# Designing a nanobody against a DUF1428 protein

The target was a DUF1428 domain-containing protein from Alphaproteobacteria.

Target sequence: MTYVDVFVAAVPHKNKAEYIRHAEAFAKMFKRQGAIAYSEAWGDDVPDGTVTSMPMAVQKTEDEDVVVGWTIWPDKTTRDAGWAAAESDPTMAEFGSTMPFDGKRMIYGGFNQIVSG

Starting nanobody: DVQLVESGGGLVQPGGSLRLSCAASGFTFKDYALGWFRQAPGKEREFIGAIGSRSDATYYAVSEKGRFTISRDNSKNTLYLQMNSLRPEDTAVYYCAASRIFFGTANESSYEYWGQGTLVTVSS

Modelled complex:
């Protein structure tokens, strides 16, 4: 069963170029680890909401934008092995030491794909 | 009601060893990455090392590599720091911390839960 990881983060506008460099490194790393696809997208038309919203969920400030990312895996077994291998990958160590956004406000989860079109 | 409680601190002579424990409750321990930090008097808090949640991969500050070993026991919800060849410069309050981000990180801002600390004094 196709498995999907999704994350949402608040990233300072000023850090966009640095963030993209990290995202490109992650794409290469996760493809090596068996991901079918890796994508990130920079927020453009993200509603503010009044009850809830992506900006509210990540406590976005006026100096930040919402970023969303997803990784598509062939199955959960491959995904679990990929994330385990990622823990020791140099890409993660570099990212962890130079993270260009507040990691505490990032949200994420793993999902079973139920519809594909 | 999350708690992280460090223990095992105390007075030790230079060259000695000490093992710190960090007992966790109130969250799903196995899903969190865990870190050790320390703060010497008058200094900023510094990263010692971290351990991931998926494979228990460890990451250490360059200066501490080789003397300190981080491990975790998910059956006991406990994080450990084994410190060997202790020096007076290792005197500090030692903190454990937990992050929802699964991999170990040196970035303090990634850790949402912190212990209150345990004092280690290295002195003759």
């Amino acid at each position: 069963m196709t498995y999907v990881d999704v994350f949402v983060a608040a990233v300072p506008h000023k850090n966009k170029a640095e963030y993209i460099r990290h995202a490109e490194a992650f794409a290469k790393m996760f493809k090596r680890q068996g991901a079918i696809a890796y994508s990130e997208a920079w927020g453009d038309d993200v509603p503010d909401g009044t009850v809830t919203s992506m900006p509210m969920a990540v406590q976005k400030t006026e100096d930040e934008d919402v970023v969303v990312g997803w990784t598509i895996w062939p199955d959960k077994t491959t995904r679990d092995a990929g994330w385990a291998a990622a823990e020791s990958d140099p890409t993660m160590a570099e990212f962890g030491s130079t993270m260009p956004f507040d990691g505490k406000r990032m949200i994420y989860g793993g999902f079973n794909q139920i519809v594909s079109g | 009601d999350v708690q992280l409680v460090e223990s095992g601190g105390g007075l030790v002579q230079p060259g000695g060893s000490l093992r710190l424990s960090c007992a966790a409750s109130g969250f799903t321990f196995k899903d969190y990455a865990l870190g050790w930090f320390r703060q010497a008097p008058g200094k900023e808090r510094e990263f010692i090392g971290a351990i991931g949640s998926r494979s228990d991969a460890t990451y250490y500050a360059v200066s501490e590599k080789g003397r300190f070993t981080i491990s975790r026991d998910n059956s006991k919800n406990t994080l450990y720091l084994q410190m060997n060849s202790l020096r007076p410069e290792d005197t500090a309050v030692y903190y454990c911390a937990a992050s929802r981000i699964f991999f170990g990180t040196a970035n303090e801002s990634s850790y949402e839960y912190w212990g209150q600390g345990t004092l280690v004094t290295v002195s003759s």

Every structure and every effect on binding described here was computed rather than measured.

## CDR3 beside the target's K104

For binding to the target, the nanobody change S109N was predicted to be neutral. S109, in CDR3, formed a backbone-to-backbone hydrogen bond with target K104. Asparagine kept it and added another bond to K104, again through its own backbone, which may be why the side chain mattered little. The parent sequence, meaning the best design so far, stayed as it was.

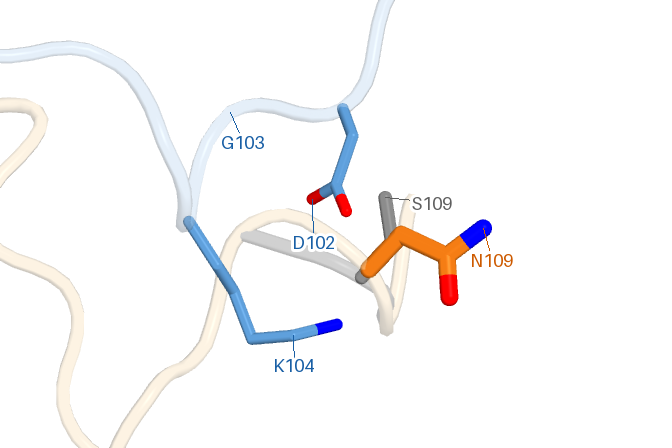
S109N beside target D102, G103 and K104, with the old side chain in gray, the new one in orange and target residues in blue. Throughout, dashed lines are the polar contacts of just the one model drawn; the description keeps to bonds found in a majority of the models.

With S109D, predicted binding weakened, and the change was dropped. The complex could not be modelled reliably, so the fate of serine's bond to target K104 was unknown. Since the similarly sized asparagine was tolerated, the negative charge was a plausible cause, perhaps because target D102 lay nearby.

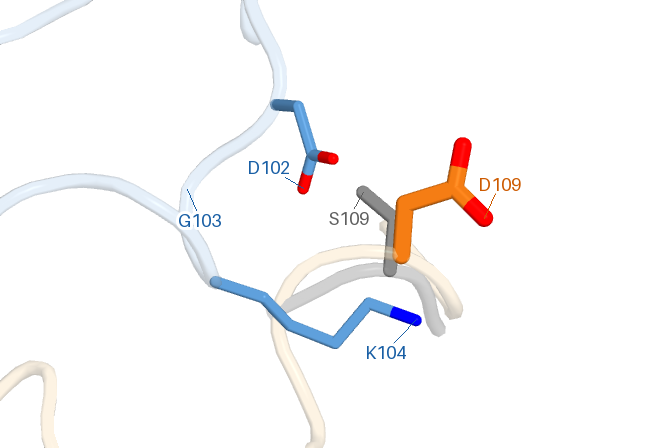
S109D with target D102, G103 and K104.

## CDR2 and the helix around the target's E87

Bearing the S55T substitution, the nanobody was predicted to bind less strongly. S55 in CDR2 rested against target A84 and hydrogen-bonded to both the A84 backbone and target E87. Threonine also offers a hydroxyl, but its extra methyl group may have crowded this snug site. No dependable structure emerged to check that, and serine stayed.

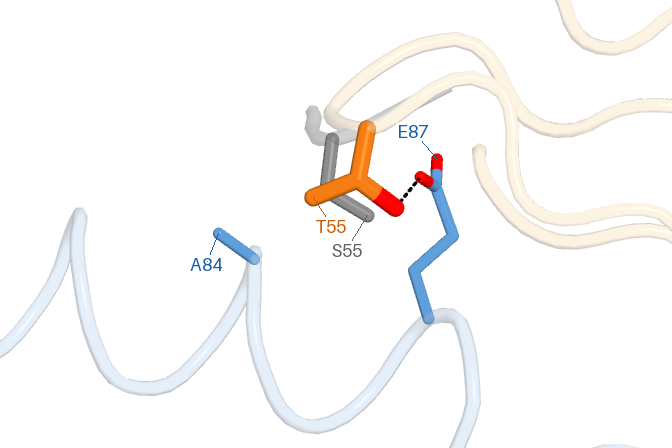
S55T with target A84 and E87.

As long as G52K was included, the nanobody was expected to underperform the parent sequence by a wide margin. G52 in CDR2 only grazed target E87, and the lysine design could not be placed with confidence. A positive charge near glutamate looks attractive, but glycine probably provided space or a backbone shape that lysine could not. The change was discarded.

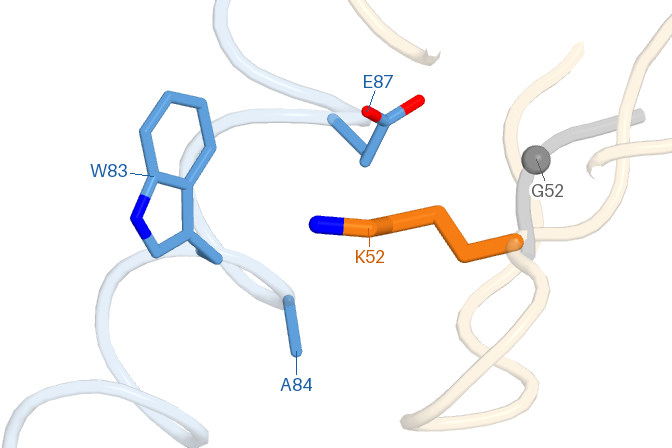
G52K with target W83, A84 and E87.

The Y59I design was predicted to bind about as tightly as the parent sequence. Y59 in CDR2 lay against target A93, whereas the shorter isoleucine merely brushed target E87. Nearby, nanobody A57 gained a backbone hydrogen bond to E87, and nanobody R54 lost its packing with target A84. The tyrosine contact seemed replaceable, but without a gain the change was not kept.

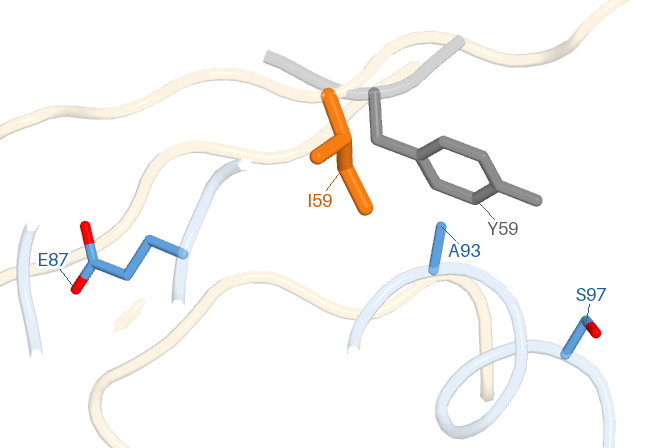
Y59I with target E87, A93 and S97.

## The hydrophobic part of CDR3 and neighboring CDR2

For predicted binding, the combination of I101D, F102Y and A106S in CDR3 was severely detrimental. I101 had packed against target G103 and M106, and F102 against target W83, E87 and M92, while A106 had hardly reached target G96. Adding a charge and hydroxyl groups to this largely oily surface probably made it costly to bury. The new arrangement was too uncertain to interpret, and no single change could be blamed. All three were dropped.

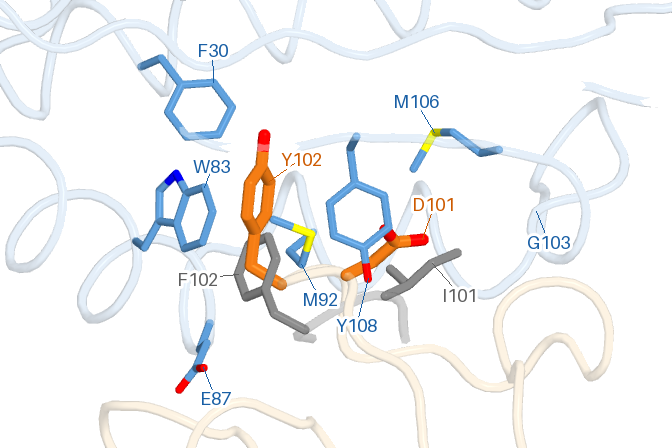
I101D and F102Y among target residues including W83, E87, M92, G103 and M106.

With G52Q, predicted binding weakened sharply. Glycine's faint contact with target E87 gave way to a complex with no trustworthy geometry. Neutral glutamine had now failed as positive lysine had, suggesting a problem of bulk or backbone shape rather than charge. G52 stayed in CDR2.

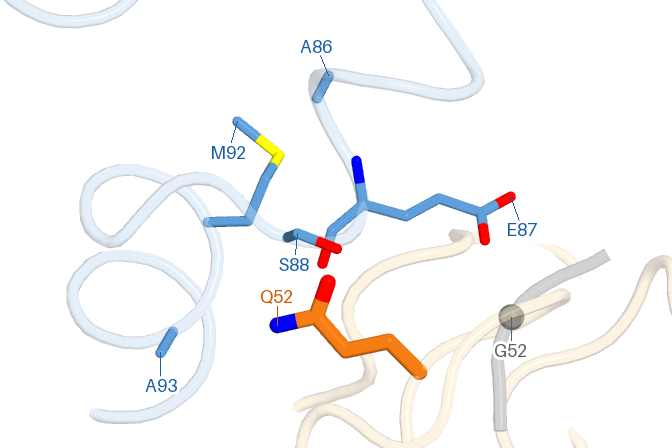
G52Q with target A86, E87, S88, M92 and A93.

Bearing I101L, the nanobody bound with essentially unchanged predicted strength. Leucine kept isoleucine's contact with target M106 and traded target G103 for M99, while nanobody A57 gained a backbone hydrogen bond to target E87. The flexible methionines apparently accommodated either aliphatic shape. The parent sequence retained isoleucine.

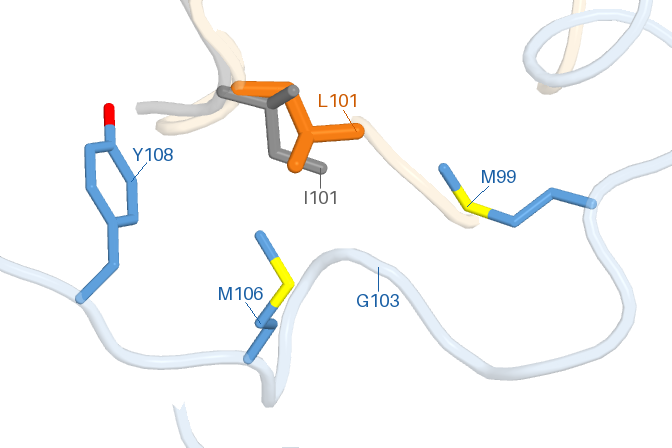
I101L with target M99, G103, M106 and Y108.

As long as it carried A57R, the nanobody was expected to bind less well than the parent sequence. The small A57 in CDR2 nestled against target E87 and S88. Arginine may have been too large for that spot, whatever its attraction to glutamate, though its position could not be established. Alanine was kept.

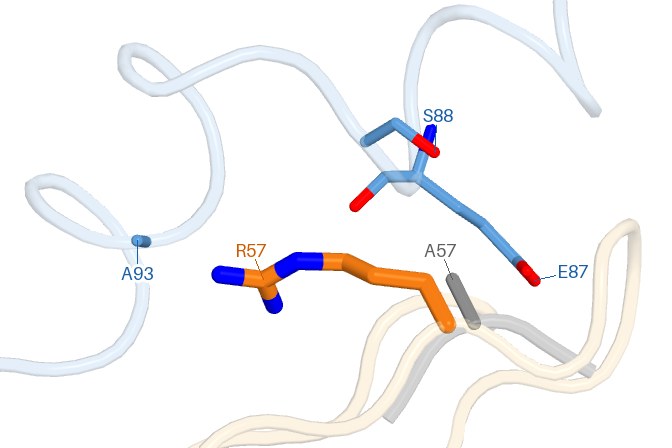
A57R with target E87, S88 and A93.

## CDR3 along the target's M99 loop

The S110Q design was predicted to bind more tightly than the parent sequence. S110 in CDR3 had only skimmed target M99, G103 and K104. Glutamine packed against M99 and hydrogen-bonded to the backbone of target F101 and G103, so its extra length apparently brought a polar group within reach of the loop.

Elsewhere, nanobody R100, F102 and F103 gained packing with target K104, A86 and G96, respectively. Nanobody R54 and Y59 lost their packing with target A84 and A93, and nanobody N107 lost its backbone bond to G96. This design became the parent sequence.

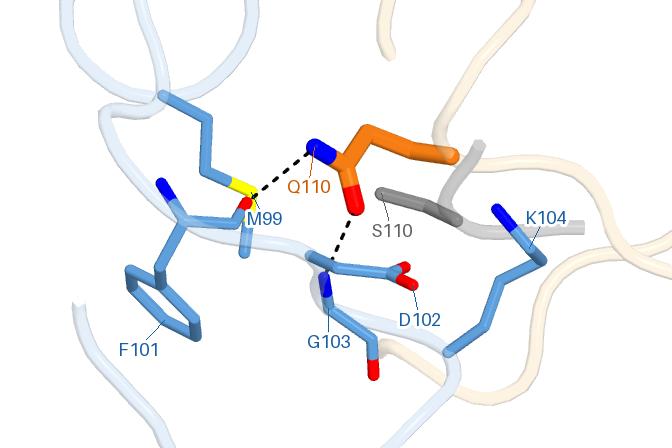
S110Q with target M99, F101, D102, G103 and K104.

For binding to the target, I101F was predicted to be detrimental. In the new parent sequence, I101 touched target M99 and G103; phenylalanine touched G103 and M106 instead. Nanobody R54 and Y59 recovered their lost packing, but nanobody R100, F102 and F103 lost theirs with target K104, M92 and G96, respectively. The rigid ring may have displaced its CDR3 neighbors in a way that the smaller leucine had not. The change was set aside.

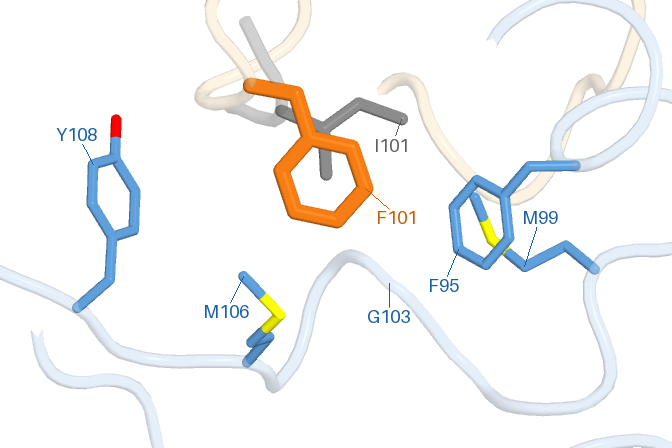
I101F with target F95, M99, G103, M106 and Y108.

## Backbone contacts in CDR2 and CDR3

With S55A, predicted binding improved, and the change joined S110Q in the parent sequence. Alanine gave up serine's side-chain hydrogen bonds to target A84 and E87, yet kept the packing on A84 and the backbone bond to E87. Nanobody R54 also stopped packing against E87, so the contacts alone did not explain the gain. Taken with the threonine result, it suggested a tight site where a hydroxyl did not repay the cost of leaving water.

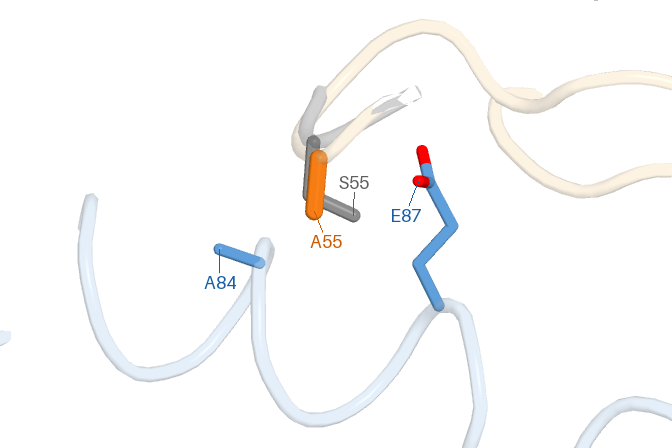
S55A with target A84 and E87.

Bearing S109N, this updated nanobody was predicted to bind with about the same strength. Serine and asparagine each hydrogen-bonded to target K104 through the backbone, although with asparagine, nanobody F103 lost its packing against target E87. As before, the amide seemed to add nothing useful, and serine remained.

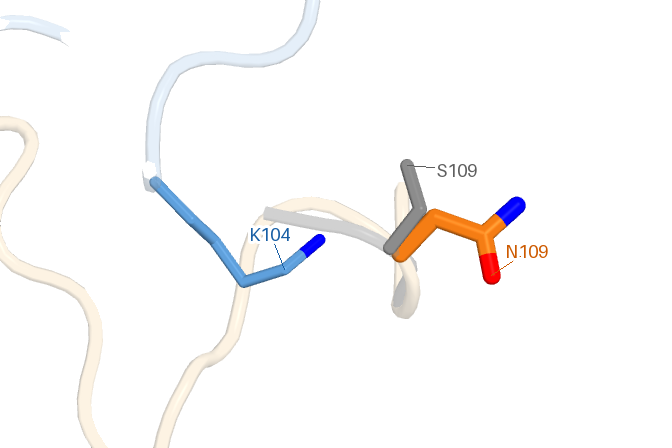
S109N beside target K104.

With R54L, S99K and T105V included together, the nanobody was expected to outbind the parent sequence. In CDR2, R54 had held its positive charge close to target R79. Leucine removed that likely repulsion, preserved the packing on target W83 and A84 and the backbone bond to target E87, and added packing on E87. In CDR3, neither serine nor lysine at position 99 made lasting contact with the target. T105 had bonded to the backbone of target G96 through its hydroxyl, whereas valine did so through its own backbone.

Nanobody Y59, I101 and F103 also gained packing with target A93, Y108 and F26, respectively. In exchange, nanobody R100 lost its backbone bond to Y108, and nanobody I101 and F102 lost contact with target M99 and A86. Relief of repulsion was a plausible contributor, but none of the changes was tested alone, so the credit belonged to the set. All three were carried forward.

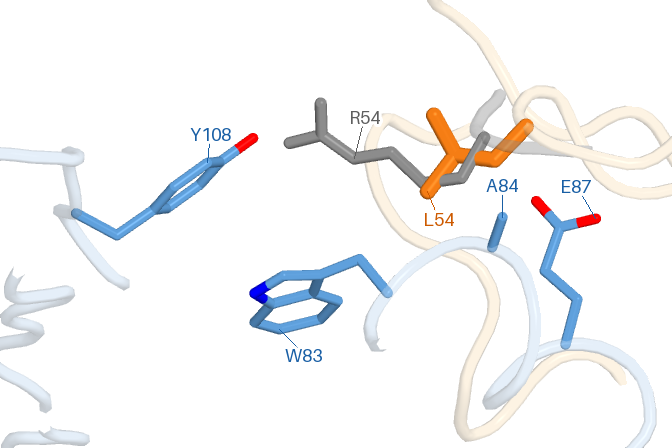
R54L with target W83, A84, E87 and Y108.

For predicted binding, D56G was neutral. D56 in CDR2 hydrogen-bonded to target E87 through its backbone, and glycine did the same. Removing the side chain altogether had little effect, suggesting that the carboxylate contributed little. The parent sequence kept aspartate.

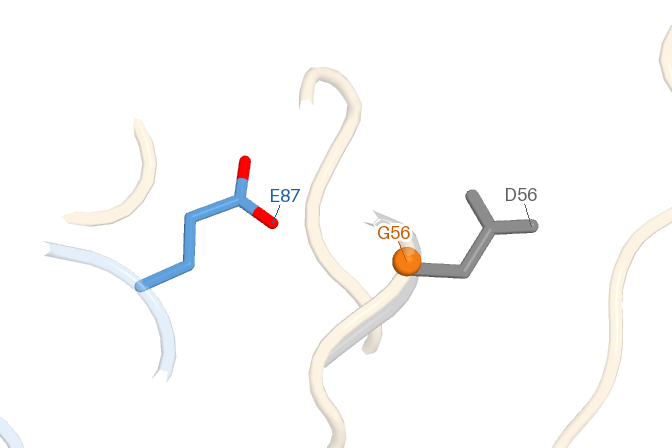
D56G beside target E87.

With D56Q, predicted binding held steady. The longer, uncharged glutamine preserved the same backbone bond to target E87, which supported the idea that this position worked through its main chain. The change was not adopted.

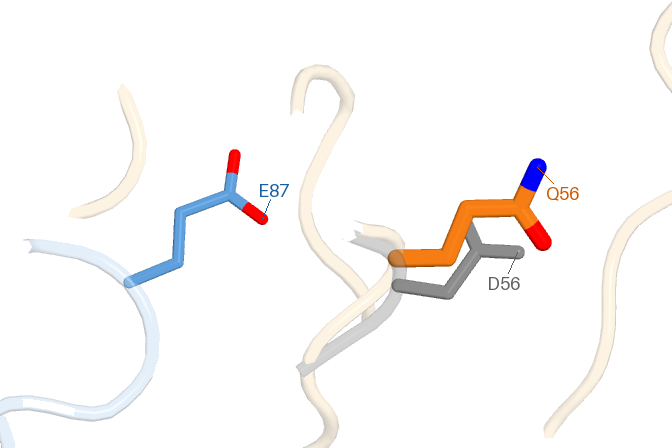
D56Q beside target E87.

## The interface as a whole

The best design carried R54L, S55A, S99K, T105V and S110Q. Its predicted binding was far better than that of the starting nanobody, and its interface was modelled with confidence.

Final sequence: DVQLVESGGGLVQPGGSLRLSCAASGFTFKDYALGWFRQAPGKEREFIGAIGSLADATYYAVSEKGRFTISRDNSKNTLYLQMNSLRPEDTAVYYCAAKRIFFGVANESQYEYWGQGTLVTVSS

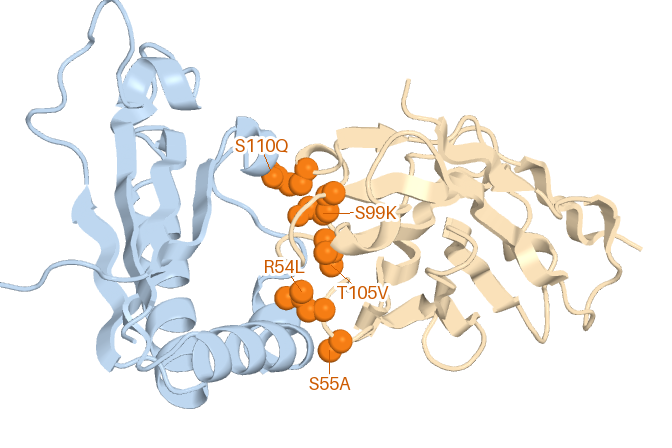
The final complex, with the target in pale blue, the nanobody in pale orange and side chains that differ from the start as orange spheres.

In CDR2, the predictions favored a loop that held target E87 through the backbone of nanobody positions 53 to 57. Small residues suited it: glycine at 52 and alanine at 55 and 57. Leucine at 54, against target W83 and A84 and with no charge to oppose target R79, belonged to a favored combination with K99 and V105. Positions 56 and 59 tolerated the replacements tried.

In CDR3, they favored a hydrophobic center, with isoleucine or leucine at 101 and the original phenylalanines at 102 and 103, which in the best design covered target Y108, E87, F26 and M92. Around that center, hydrogen bonds reached the target's backbone: nanobody R100 to K104, positions 105 and 106 to G96, and the longer glutamine at 110 to F101 and G103. Neutral serine or asparagine served at 109.

The predictions argued against long side chains at nanobody positions 52 and 57, threonine at 55, phenylalanine at 101, aspartate at 109, and making several CDR3 residues more polar at once. Overall, they favored small residues where the backbone did the binding, and extra length where a side chain had room to reach a new partner.